Engineer: What is the target?

Analyst: A DNA-binding transcriptional regulator of the MarR family, from Actinomycetes. Its binding site is mostly helical, mixing hydrophobic side chains with many arginines.

Engineer: The target sequence is: MRQSPVDHPRVPPMPAPTTSRTGMLLLTAGRLVREEIDHALEAQGLSLRHLSALGHLSREPGLSYSALARRAGVTAQSMQATVRQLEKSGSVTRESPVGRGRTAELRVTAHGRETLSELDGVLRAAEEPLLEGLSQDERAALAKGLRQVLLNGWRSRHPESSSAPPGAAAMPE

The starting design, a 75-residue minibinder, is: MPDSFLDEARRRLADARESNASREALEKQFNELFSVYFFYFAPADDDDDDDEEASELRDALARVSAEFLEEIQRR

Co-folded model of the target and the binder:
């Protein structure tokens, strides 16, 4: 057991963070990217919620309000407000099945698909100022590191499933 | 139909496995896949009240995405 703390008191420097705080940097950088995305969308009267609804509905046409809300992970009331705004802008339309029940089927219009196609540009514009000053090699290394972080996070949720074959035995019967 | 959405993700993974593409080409393909699934992984304004069906879809897409990243690591 080693105990010689009193050789003579040095004023220790303020302890440098002993960790690189990579997790705190990731959290803060993600918040900054989100803020840039929100600002860009807000200038066009849009939000990520609008684009999320359009994206889900574009891939699954004909959903009801409640089904769309479940896909997006929000309340039905919140989704109803979002869809109402999208209808007003002409991005979503509502259609009834032939002759029968009153459950409307939601569909994305051509205008809505165009709005959704702008998302990639919004994401690129949001990140570019934050990446300024990084070389192409540094940007590639950052992306590679972030992909590893994503992989580690997704594995930690499912530690046993690293090599399950696609669909062959997905359902035990 | 949720099946066609998940089936597309699985098809992209299968294509990547069969292509013998370089690591750089697979990274480009992964970026395209991630853009398609942005809405399932990106934070929303509000993430309470998730239901079981939506959670299962996110889990399945996360597995496909993780397998794609594992394929990249093998190259």

How do they meet?

Analyst: Mainly through the binder's second and third helices. Every structure and every verdict on binding here comes from computation, not measurement.

Engineer: Is the binder edit A66M predicted to be favourable?

Analyst: Neutral, so the starting design stays. In the third helix, Ala66 rests against the target's Trp154. Methionine also reaches target Leu151, in a different pose, but the added hydrophobic contact brings no clear benefit.

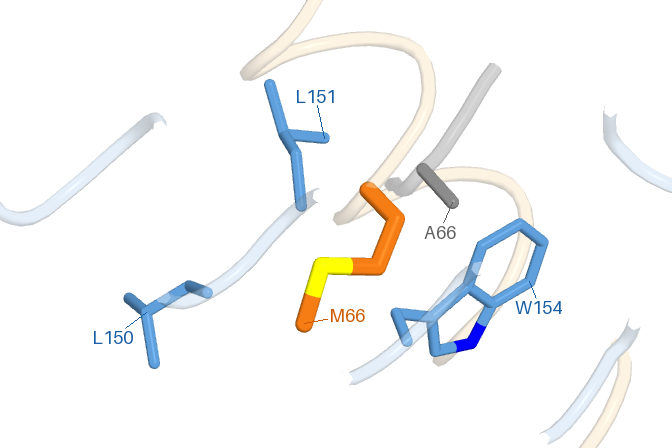
A66M beside target Leu150, Leu151 and Trp154, with the old side chain gray, the new one orange and target residues blue. The close-ups each come from a single predicted structure, whose polar contacts are dashed; the text follows the consensus of the predictions, so the two can differ.

Engineer: Is the predicted effect of D45N on affinity positive, negative or null?

Analyst: Null. The binder's loop residue Asp45 only grazes target Arg34 and Arg49, so its charge probably matters little. Asparagine makes no lasting contact, while binder Glu8 gains a salt bridge to target Arg59.

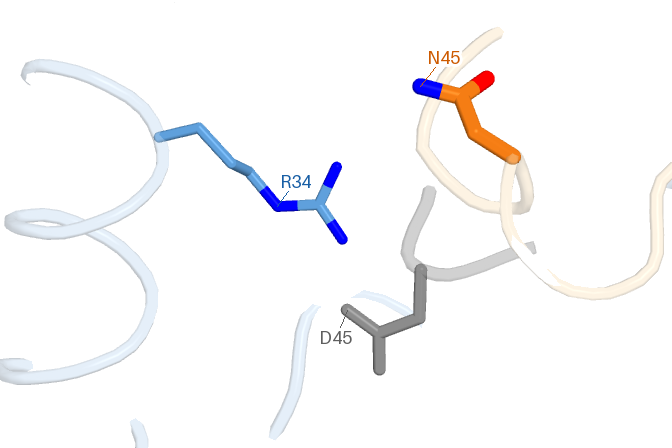
D45N near target Arg34, with the old binder laid onto the new pose.

Engineer: Evaluate F30Y with E67F: better binder, worse or equivalent?

Analyst: A worse binder, by prediction. Phe30, in the second helix, lies against target Arg147 and Trp154, and tyrosine loses that hold. Phe67, in the third, reaches target Pro172, where glutamate had no stable partner. The pose shifts and binder Phe34 leaves Trp154. Tyrosine's hydroxyl may fit poorly, but neither edit is isolated.

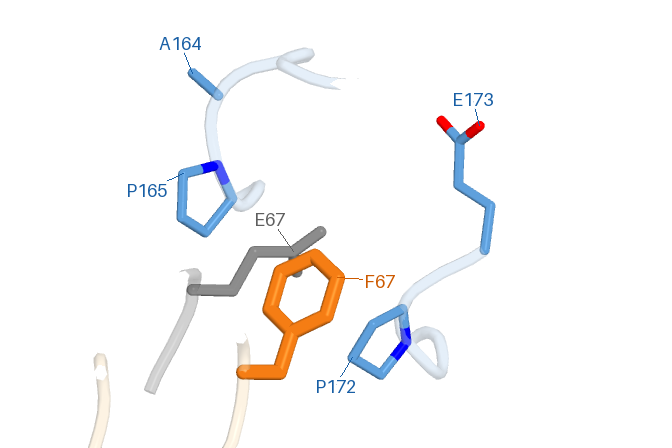
E67F with target Ala164, Pro165, Pro172 and Glu173.

Engineer: Claim: the F39L variant and the best design so far bind about equally. True or false?

Analyst: True, as modelled. The second helix's Phe39 nestles among target Leu51, Ser52, Gly55, Leu116 and Leu119. Leucine retains Leu51, Ser52 and Leu119, perhaps enough hydrophobic contact. In the shifted pose, binder Phe41 and Pro43 lose contacts, while Glu8 and Asp46 gain salt bridges to target Arg59 and Arg49, respectively.

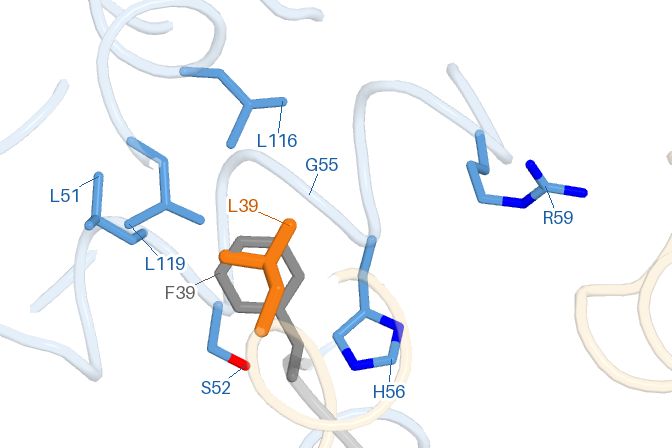
F39L among target Leu51, Ser52, Gly55, Leu116 and Leu119.

Engineer: Does P2Y cost us any binding?

Analyst: No cost; predicted binding holds. The pose moves, but neither proline nor tyrosine settles against the target from this loop at the binder's start.

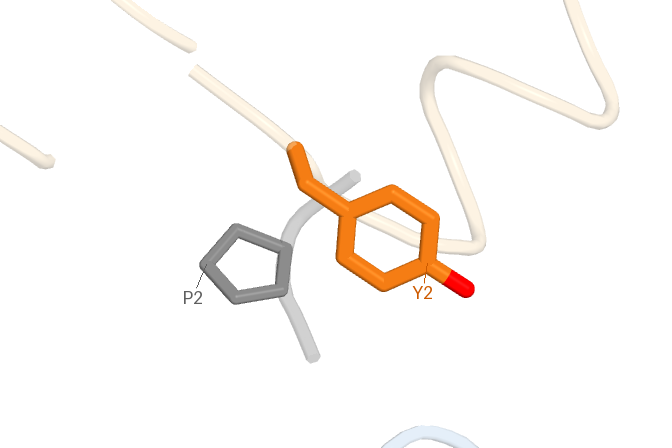
P2Y, with the old binder laid onto the new pose and no target residue close enough to draw.

Engineer: Is E27Q with R63I favourable?

Analyst: No, it is predicted to be strongly unfavourable. Glu27, in the second helix, forms a salt bridge with target Arg147, and Arg63, in the third, leans on target His158. The variant cannot be placed reliably. Neutral glutamine cannot supply that salt bridge, a plausible cause, but isoleucine may share the blame.

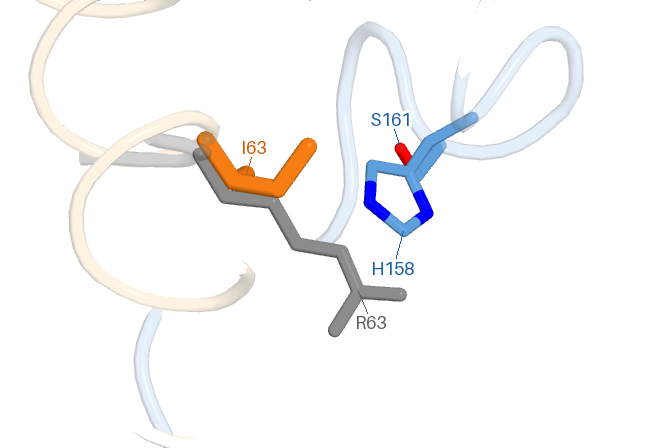
R63I near target His158 and Ser161, with the variant laid onto the earlier pose.

Engineer: Is the effect of F39L with A66I positive, negative or null?

Analyst: Negative in the prediction, and the binding geometry becomes uncertain. Leu39 alone was tolerated, which points to Ile66 or the combination. Beside target Trp154, alanine and flexible methionine both fit, whereas isoleucine branches close to the backbone and may be awkward.

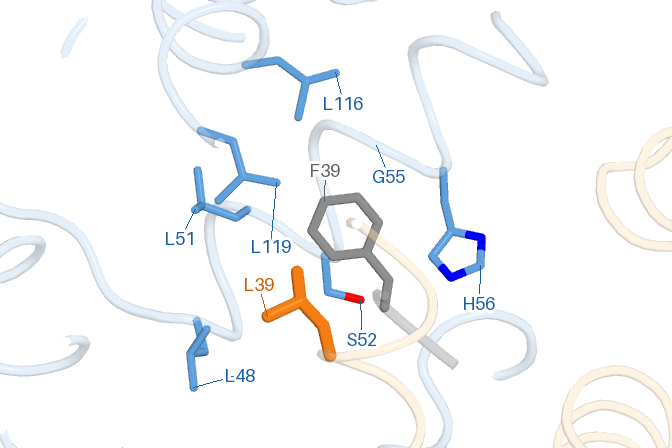
F39L with target Leu48, Leu51, Ser52, Leu116 and Leu119.

Engineer: How does N31Q with F41Y compare: better, worse or equivalent?

Analyst: It is expected to bind worse. Both sit in the second helix, where Asn31 brushes target Arg147 and Phe41 touches target Trp154. One edit lengthens an amide and the other adds a hydroxyl, but without a trustworthy pose I cannot separate their effects.

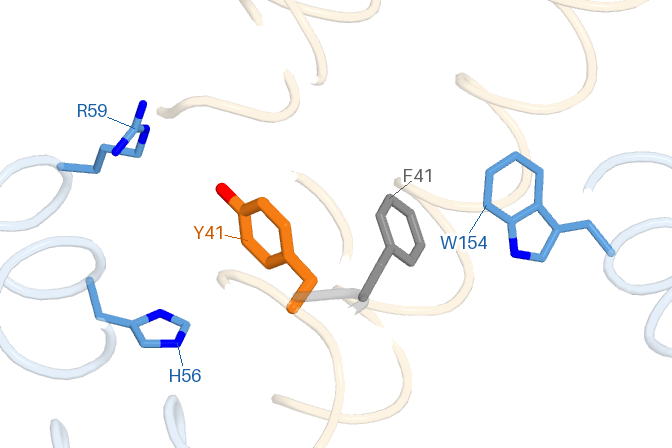
F41Y with target His56, Arg59 and Trp154, the variant laid onto the earlier pose.

Engineer: True or false: R17K binds about as well as the best design so far?

Analyst: False; it is predicted to bind worse, with no dependable pose. Arg17, in the binder's first helix, has no persistent target partner, and lysine keeps its charge. The contacts don't explain this result.

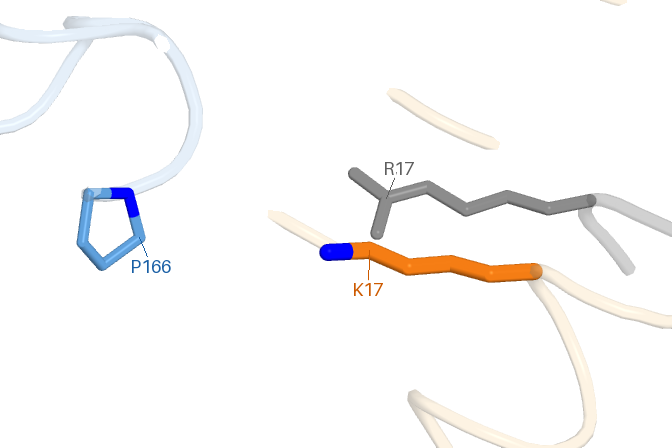
R17K near target Pro166.

Engineer: Do we give up any binding with F39H?

Analyst: Yes, predicted binding falls, and the binder's placement is uncertain. The target's leucine-lined patch accepts phenylalanine or leucine here. Histidine is aromatic but polar, which suggests that hydrophobicity matters more than having a ring.

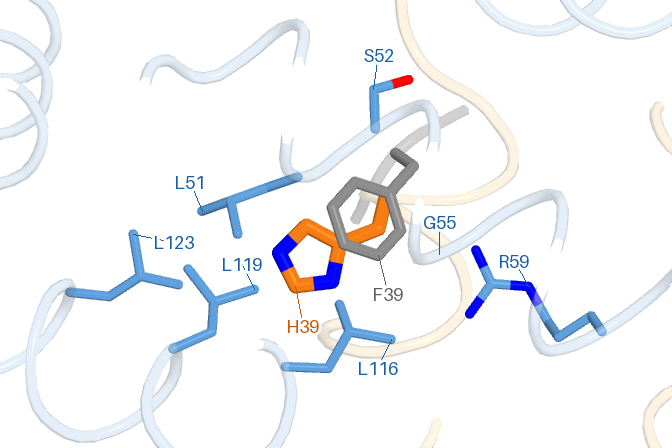
F39H among target Leu51, Ser52, Leu116, Leu119 and Leu123.

Engineer: Would E67G be a favourable change?

Analyst: Yes, the prediction is favourable, and this becomes the best design so far. Neither glutamate nor glycine holds the target from this third-helix position. The pose shifts: binder Tyr37 meets target Trp154 as Phe41 leaves it, and binder Pro43 loses its backbone hydrogen bond to target Arg34. Glycine may let the helix resettle, but any such benefit is indirect.

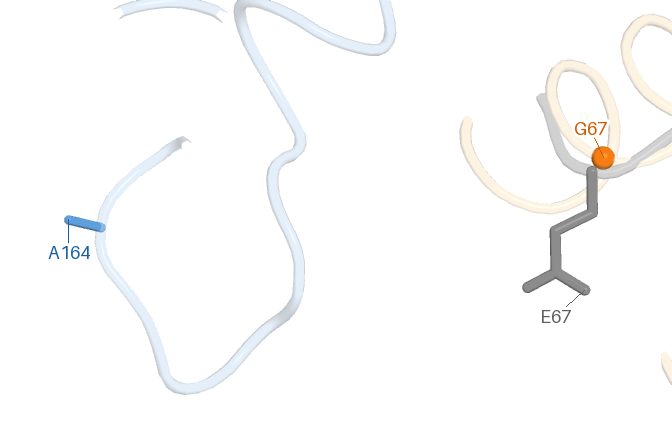
E67G near target Ala164.

Engineer: With Gly67 carried forward, is the effect of F30I positive, negative or null?

Analyst: Sharply negative, as computed, with no credible pose. Binder Phe30 lays a flat ring against target Arg147 and Trp154, which branched isoleucine probably cannot mimic. Tyrosine also lost those contacts, albeit alongside another edit, so plain phenylalanine seems preferred.

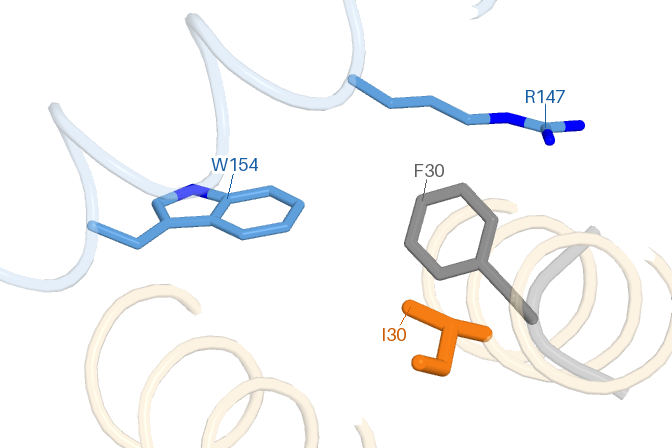
F30I beside target Arg147 and Trp154, with the variant laid onto the earlier pose.

Engineer: Evaluate D45P: better, worse or equivalent?

Analyst: Equivalent in predicted binding, so Asp45 stays. It only skims target Arg34, and proline makes no stable contact. Like asparagine earlier, it suggests that this loop position contributes little.

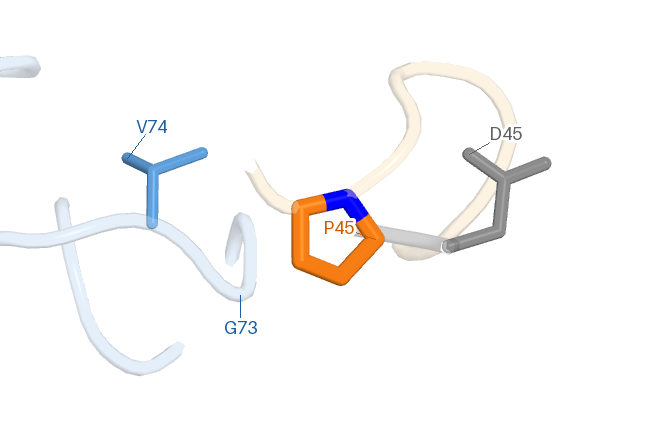
D45P near target Gly73 and Val74, with the old binder laid onto the new pose.

Engineer: Claim: D48E with E70H matches the best design so far. True?

Analyst: False; modelled binding is weaker. The binder's loop residue Asp48 forms a salt bridge with target Arg49 and touches Val74, and the longer glutamate keeps neither. In the third helix, Glu70 lies against target Leu151 and pairs with Arg155, while histidine offers only a hydrogen bond to Arg155. The pose shifts, and binder Phe39 leaves target Leu119. The lost charge pairs may explain it, though either edit could be responsible.

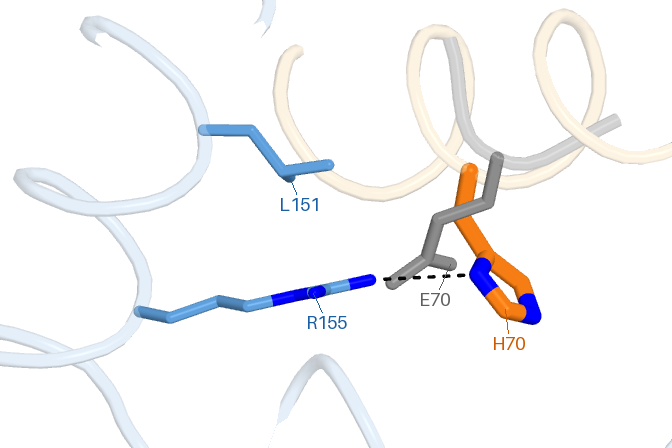
E70H beside target Leu151 and Arg155.

Engineer: Does A62E cost us anything?

Analyst: No, it gains predicted binding and is now the best design so far. Ala62, in the third helix, touches only target Trp154. Glutamate keeps that contact, adds a salt bridge to target Arg157 and hydrogen-bonds to His158. Its carbon stem apparently suits the ring while its charged tip reaches the polar neighbours. Binder Arg63 also meets target Ser161.

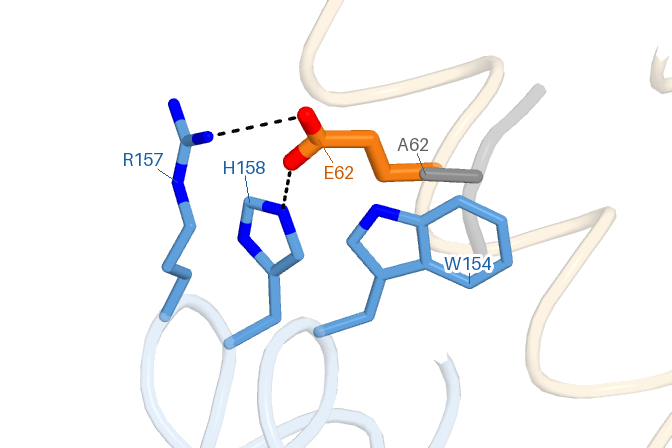
A62E with target Trp154, Arg157 and His158.

Engineer: On top of Gly67 and Glu62, is E52G with S65L favourable?

Analyst: Yes, favourable by prediction, and both edits are kept. Both lie in the third helix. Position 52 has no lasting target contact before or after. Ser65 already touches target Trp154, and leucine offers that ring more hydrophobic surface, though binder Arg63 loses target Ser161. Leucine is the likelier contributor, but the pair is never separated.

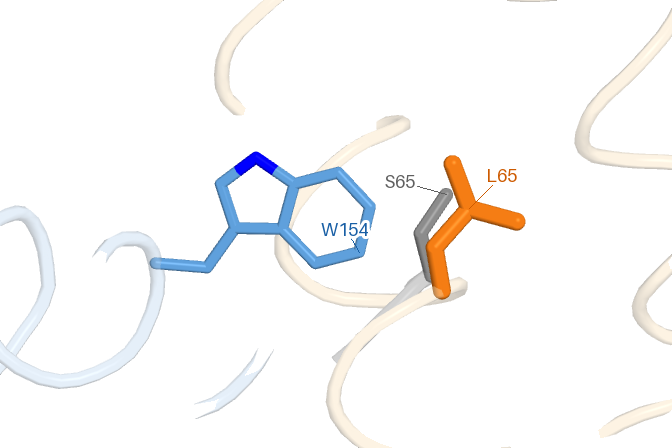
S65L against target Trp154.

Engineer: Which design is best overall?

Analyst: The one carrying E52G, A62E, S65L and E67G. It is predicted to bind far better than the start, with a confidently modelled interface. Its sequence is: MPDSFLDEARRRLADARESNASREALEKQFNELFSVYFFYFAPADDDDDDDGEASELRDALERVLAGFLEEIQRR

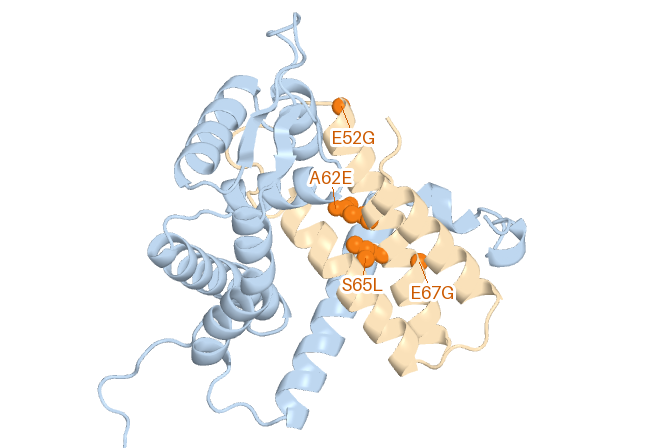
The final complex, with the target pale blue, the binder pale orange and the side chains that differ from the start as orange spheres.

Engineer: What does this target want from a binder?

Analyst: The predictions favour a hydrophobic cradle around the target's Trp154, built from binder Phe30, Phe34, Tyr37, Leu65, Ala66 and Leu69. Binder position 30 appears to need phenylalanine. Position 39 wants phenylalanine or leucine against the target's other hydrophobic patch, around Leu119.

Around these, they favour acids facing the target's arginines: binder Glu27 with Arg147, Glu53 with Arg70 and Arg71, Glu62 with Arg157, and Glu70 with Arg155. Of those, only Glu62 is supported by an edit made alone. Binder positions 2 and 45 look tolerant, and glycine is favoured at 67 without a direct contact.

They argue against isoleucine at binder position 30, histidine at 39 and, for unclear reasons, lysine at 17. More tentatively, since the evidence comes from paired edits, avoid isoleucine at 66 and disturbing the salt bridges from 27, 48 and 70.